Researcher: Which surface of the target does this binder cover?

Modeller: A mostly helical face of small ribosomal subunit protein uS9, with some adjoining loop, where nonpolar side chains lie among charged ones. All the structures and binding outcomes here are computed, not measured.

Researcher: The target sequence is: MAKVQYYGTGRRKKSVARVRLVPGDGKIIINERELDDYFGLETLKTIVKQPLVLTDTLGKFDVLCKVAGGGYTGQAGAIRHGISRALLKFDEELRPALKKAGFLTRDPRMKERKKYGLKKARRAPQFSKR

The starting design, a minibinder of 75 residues, is: DALRRTISRLVQTLLAFFRGPSEALIREMEALRDEGIRTLEGAPDPDPAFTRIFERNISRLIARMEEELARRRRQ

Each mutant is compared with the parent, meaning the best design so far. In the binder's first helix, V11 rests against target T46, K49, Q50 and V53. Is V11L a better binder, a worse one, or equivalent?

Modeller: A worse binder, by prediction. The mutant cannot be placed reliably on the target, so its contacts are unknown. Valine is closely surrounded there, and the longer leucine probably crowds the target helix.

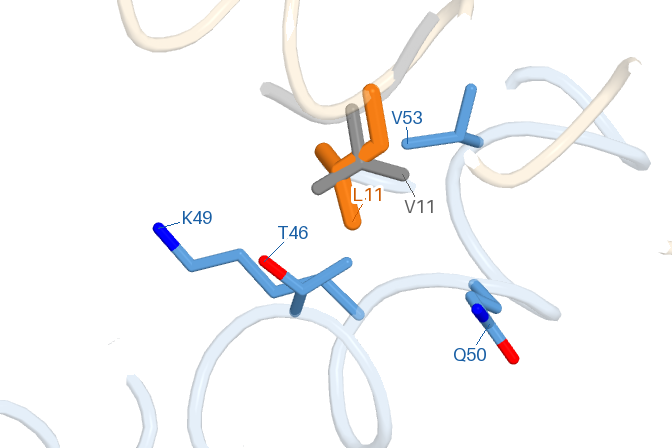
V11L beside target T46, K49, Q50 and V53, with the old side chain gray, the new one orange and target residues blue. Each close-up shows one of several predicted models, with close polar atoms joined by dashes; the discussion ignores those that don't recur across predictions.

Researcher: Binder R60, in the third helix, only grazes target D56. Is R60N worth pursuing?

Modeller: Not for binding, which is predicted to stay about the same, so the parent keeps R60. Asparagine also just brushes D56, which suggests that the arginine's charge contributes little here.

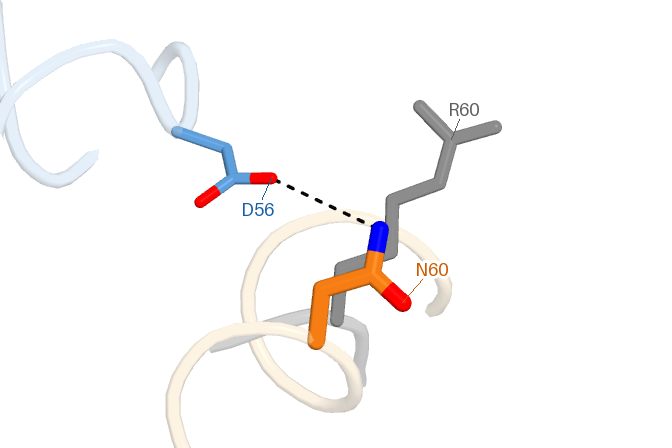
R60N shown with target D56.

Researcher: Binder F50, also in the third helix, lies against target P96, A97 and K100. What consequence does F50E have?

Modeller: Predicted binding becomes weaker, and no dependable bound arrangement emerges. Despite the nearby lysine, proline and alanine make this patch largely nonpolar, so a carboxylate would probably lose water without enough compensation.

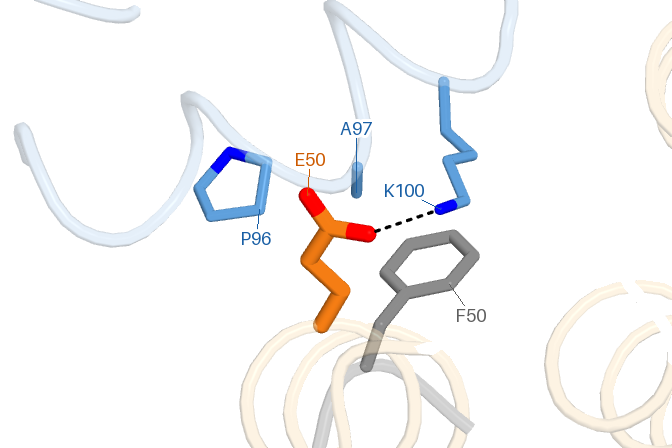
F50E shown with target P96, A97 and K100.

Researcher: Further along that helix, binder N57 hydrogen-bonds to the backbone of target L54 and touches T55 and D56. Does binding get worse or better with N57T?

Modeller: Worse, the prediction says, and the binder's position becomes uncertain. Threonine is polar too, but its hydroxyl sits closer to the main chain and may not reach the partner that the amide does.

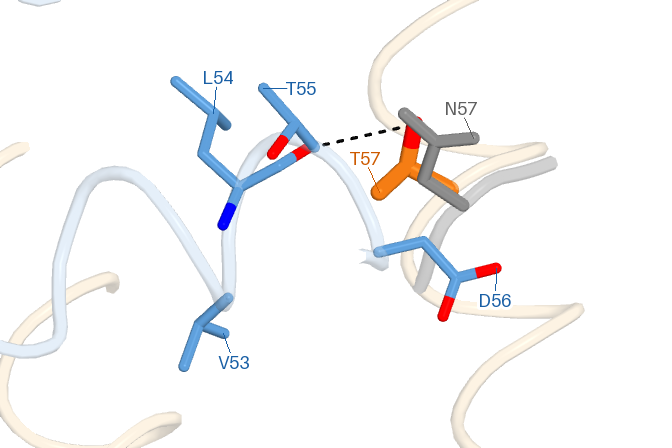
N57T shown with target V53, L54, T55 and D56.

Researcher: Return to binder V11, amid target T46, K49, Q50 and V53. How do you evaluate V11H?

Modeller: As a worse binder in the modelling, with no trustworthy placement. Histidine is more polar than valine and, like leucine, larger. Limited room would account for both mutants.

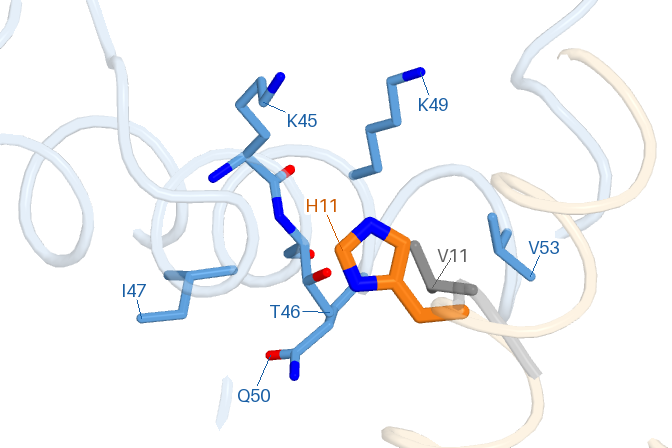
V11H laid onto the parent's pose, with target K45, T46, I47, K49, Q50 and V53.

Researcher: Binder I58, in the third helix, makes only glancing contact with target V53. Is I58T worth pursuing for binding?

Modeller: No, it is expected to bind worse, and its bound geometry is unresolved. So faint a contact does not explain the loss. Isoleucine may help hold the binder's own helices together, which the smaller, polar threonine would do less well.

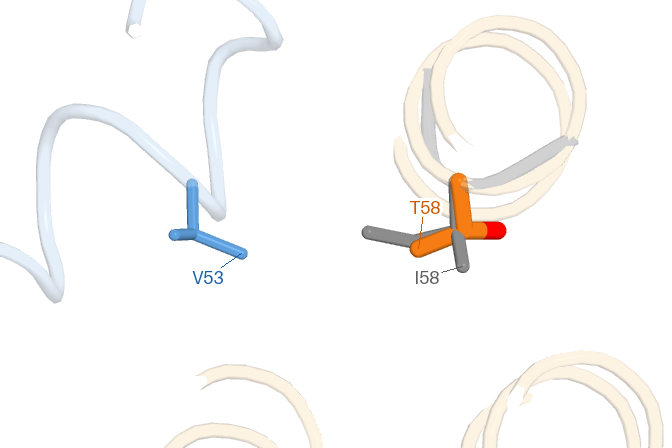
I58T shown with target V53.

Researcher: Near the start of the first helix, binder L3 leans on target K100 and A101. What does L3D do to binding?

Modeller: Computed binding weakens, with no clear docking position. Leucine can cover the alanine and the hydrocarbon stem of the lysine. The short, charged aspartate probably gives up that cover without gaining a useful charge pair.

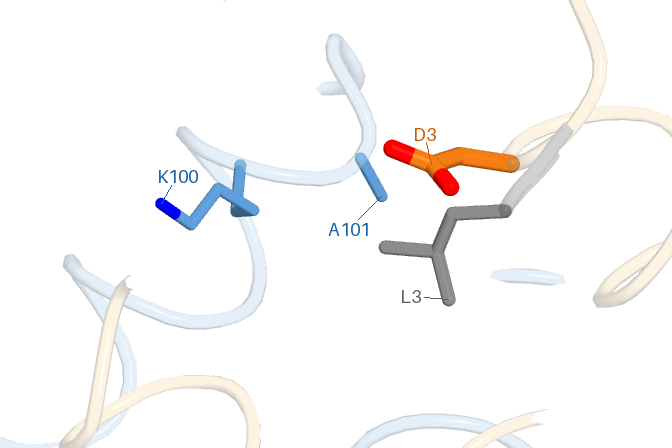
L3D laid onto the parent's pose, with target K100 and A101.

Researcher: Binder L61, in the third helix, just skims target V53 and D56. Can you tell me whether binding gets worse or better with L61I?

Modeller: Better, by prediction, and this mutant becomes the parent. I61 now packs against target V53, although binder N57 loses its contact with target T55. The two side chains are the same size, so shape is the likely cause: branching nearer the backbone seems to bring nonpolar surface up to the valine.

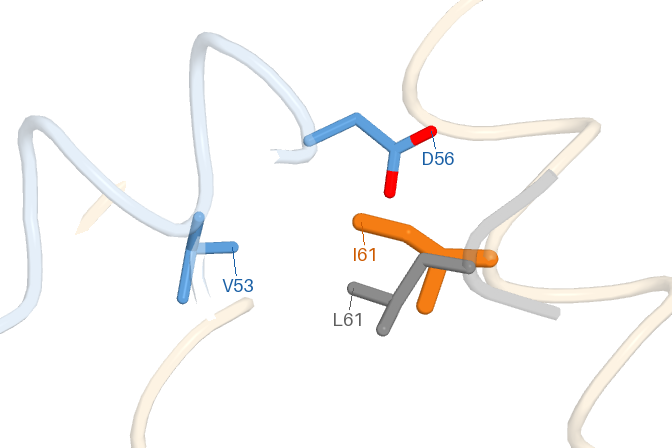
L61I shown with target V53 and D56.

Researcher: In this parent, binder F50 contacts target A97 and K100. Is F50M better, worse or equivalent?

Modeller: About equivalent in predicted binding, so it is not carried forward. M50 touches target P96, A97 and K100, and binder N57 regains target T55. A flexible nonpolar chain apparently serves as well as the aromatic ring, and added contacts need not mean a gain.

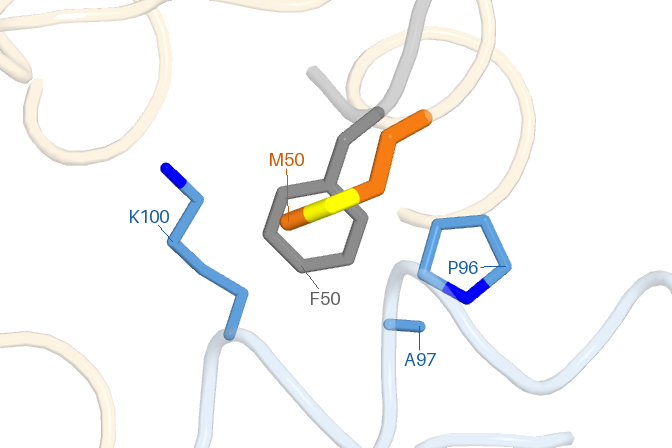
F50M shown with target P96, A97 and K100.

Researcher: Binder R64, in the third helix, forms a salt bridge with D56 in a target loop. Is R64F worth pursuing?

Modeller: No, it is predicted to bind far worse, and no reliable complex emerges. Phenylalanine offers the carboxylate neither a positive charge nor a hydrogen-bond donor, so losing the bridge is the likely cause.

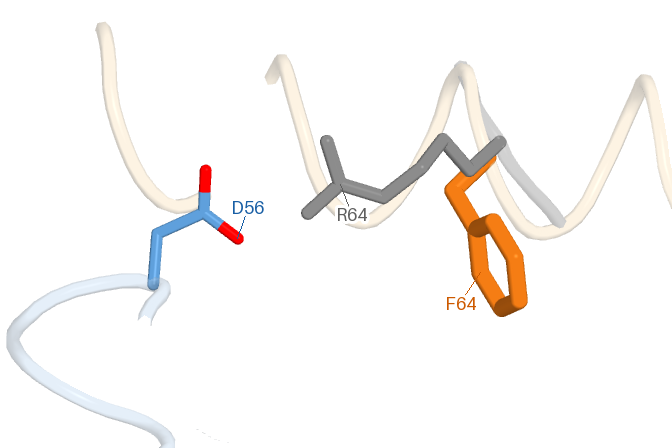
R64F laid onto the parent's pose, with target D56.

Researcher: In the first helix, binder I7 nestles against target Q50, L54 and F103. What consequence does I7K have?

Modeller: Modelled binding becomes much weaker, leaving the binder without a well-defined position. The target's leucine and phenylalanine form a hydrophobic patch, and lysine would probably bury a charge there with nothing to balance it.

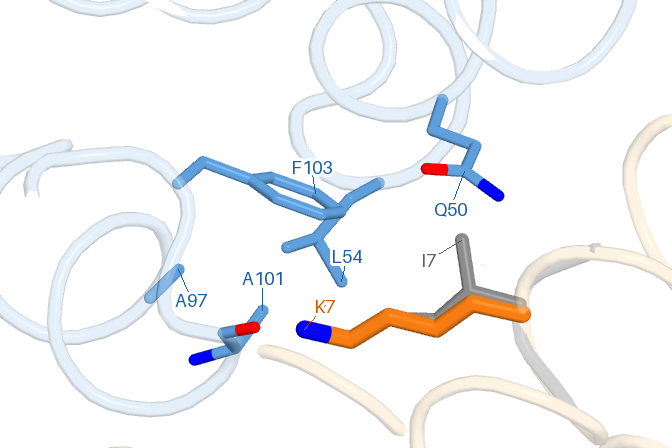
I7K laid onto the parent's pose, with target Q50, L54, A97, A101 and F103.

Researcher: From the third helix, binder F54 also meets target L54. Does binding get worse or better with F54I?

Modeller: Worse, according to the prediction, and the new contacts cannot be read with confidence. Being hydrophobic is apparently not enough here. Isoleucine may lack the reach and breadth that let the ring cover the target's leucine.

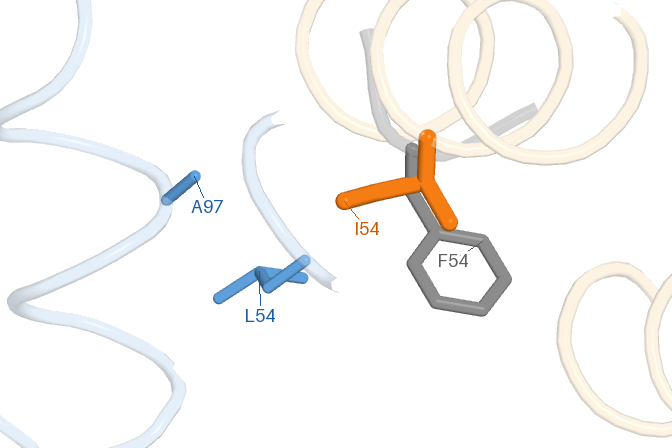
F54I shown with target L54 and A97.

Researcher: Binder N57 still hydrogen-bonds to the backbone of target L54 and lies against D56. Evaluate N57H.

Modeller: A far worse binder, as computed, with no settled placement. Histidine can form hydrogen bonds, but its ring is bulkier and points them differently. Together with threonine, it suggests that the site depends on asparagine's particular length and geometry.

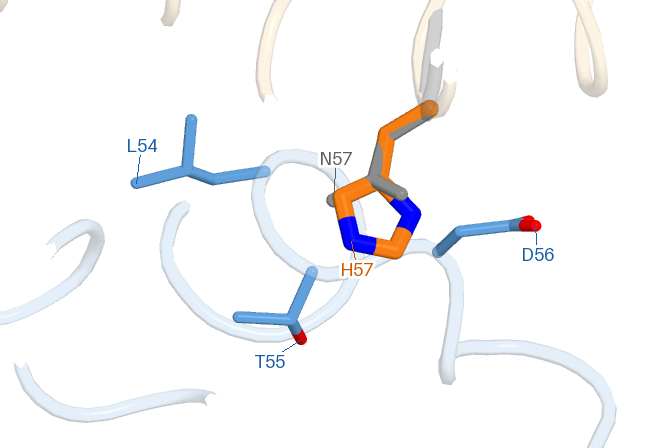
N57H laid onto the parent's pose, with target L54, T55 and D56.

Researcher: Binder L15, in the first helix, sits against target K49. Is L15E worth pursuing for binding?

Modeller: Yes, it is predicted to bind far better, and L61I+L15E becomes the parent. E15 keeps the packing against target K49 and adds a salt bridge to it, which probably outweighs the like charge of target E42 nearby. Elsewhere, binder I61 gains contact with target D56, and binder R4 is no longer close to the positive target R80.

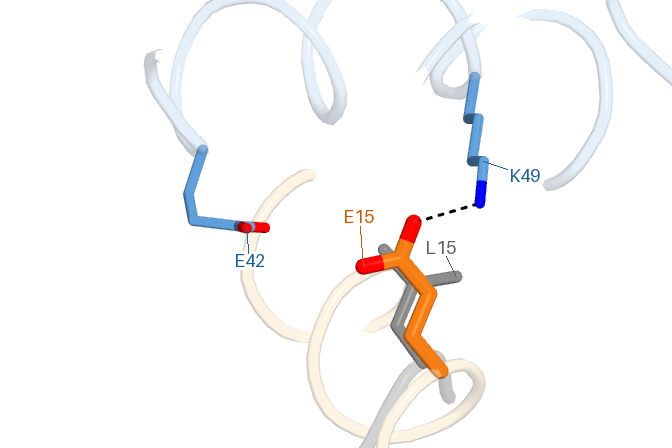
L15E shown with target E42 and K49.

Researcher: Binder F50 still rests on target A97 and K100. What does F50A do to binding?

Modeller: Predicted binding becomes much stronger, and the replacement joins the parent. A50 touches target P96 and K100, and other binder residues gain contacts: L40 with target K100, A49 with P96, and I53 with A97. A small side chain plausibly lets this part of the binder settle closer. That fits the other replacements, since methionine keeps much of the bulk and glutamate brings charge to a nonpolar patch, though both come from earlier parents.

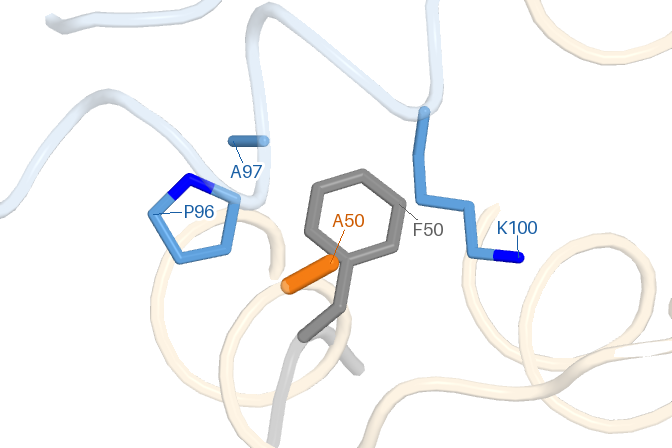
F50A shown with target P96, A97 and K100.

Researcher: Binder R60 remains at the fringe of target D56. Can you tell me whether R60Y makes binding worse or better?

Modeller: Most likely neither, going by the prediction, so the parent stands. Tyrosine hardly reaches D56 either. With arginine, asparagine and tyrosine faring alike, this position seems peripheral.

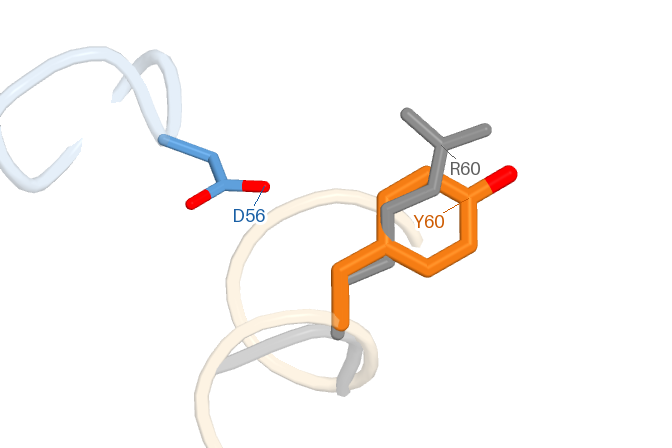
R60Y shown with target D56.

Researcher: Which design is best overall?

Modeller: The one carrying L15E+F50A+L61I. It is predicted to bind far better than the starting design, and its interface is modelled with confidence.

Its sequence is: DALRRTISRLVQTLEAFFRGPSEALIREMEALRDEGIRTLEGAPDPDPAATRIFERNISRIIARMEEELARRRRQ

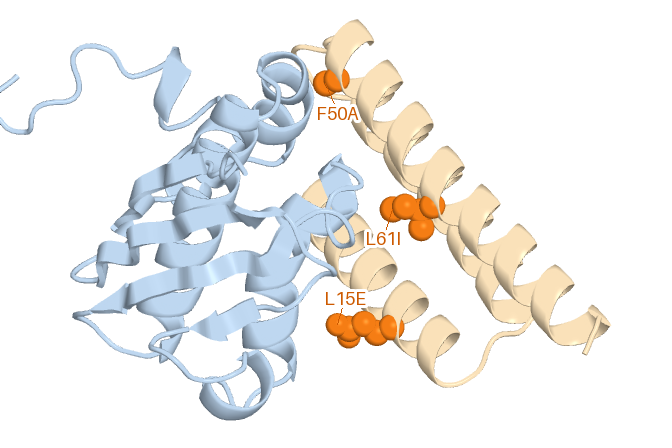
The whole final complex, with the target pale blue, the binder pale orange and the side chains of L15E+F50A+L61I as orange spheres.

Researcher: What does this target want from a binder?

Modeller: On the binder's first helix, the predictions favor nonpolar side chains that fit their sites: L3 against target K100 and A101, I7 against L54 and F103, and a compact V11 among T46, K49, Q50 and V53. They also favor glutamate at binder position 15, paired with target K49. Binder R4 and S8 add hydrogen bonds to the target's A101 backbone and Q50, respectively, although no mutant tests them.

On the third helix, they favor a small alanine at position 50, which seems to let neighboring residues reach target P96, A97 and K100. Binder F54 supplies a broad ring against target L54, and binder N57 an amide for that leucine's backbone. Binder I61 offers a branched nonpolar shape to target V53, while binder R64 pairs its charge with target D56. Position 60 tolerates both replacements tried.

The predictions argue against charged replacements like those at binder positions 3, 7 and 50, extra bulk at 11, trading the ring at 54 for isoleucine, and giving up the amide at 57 or the salt bridge at 64. They also favor keeping binder I58, even though it scarcely meets the target.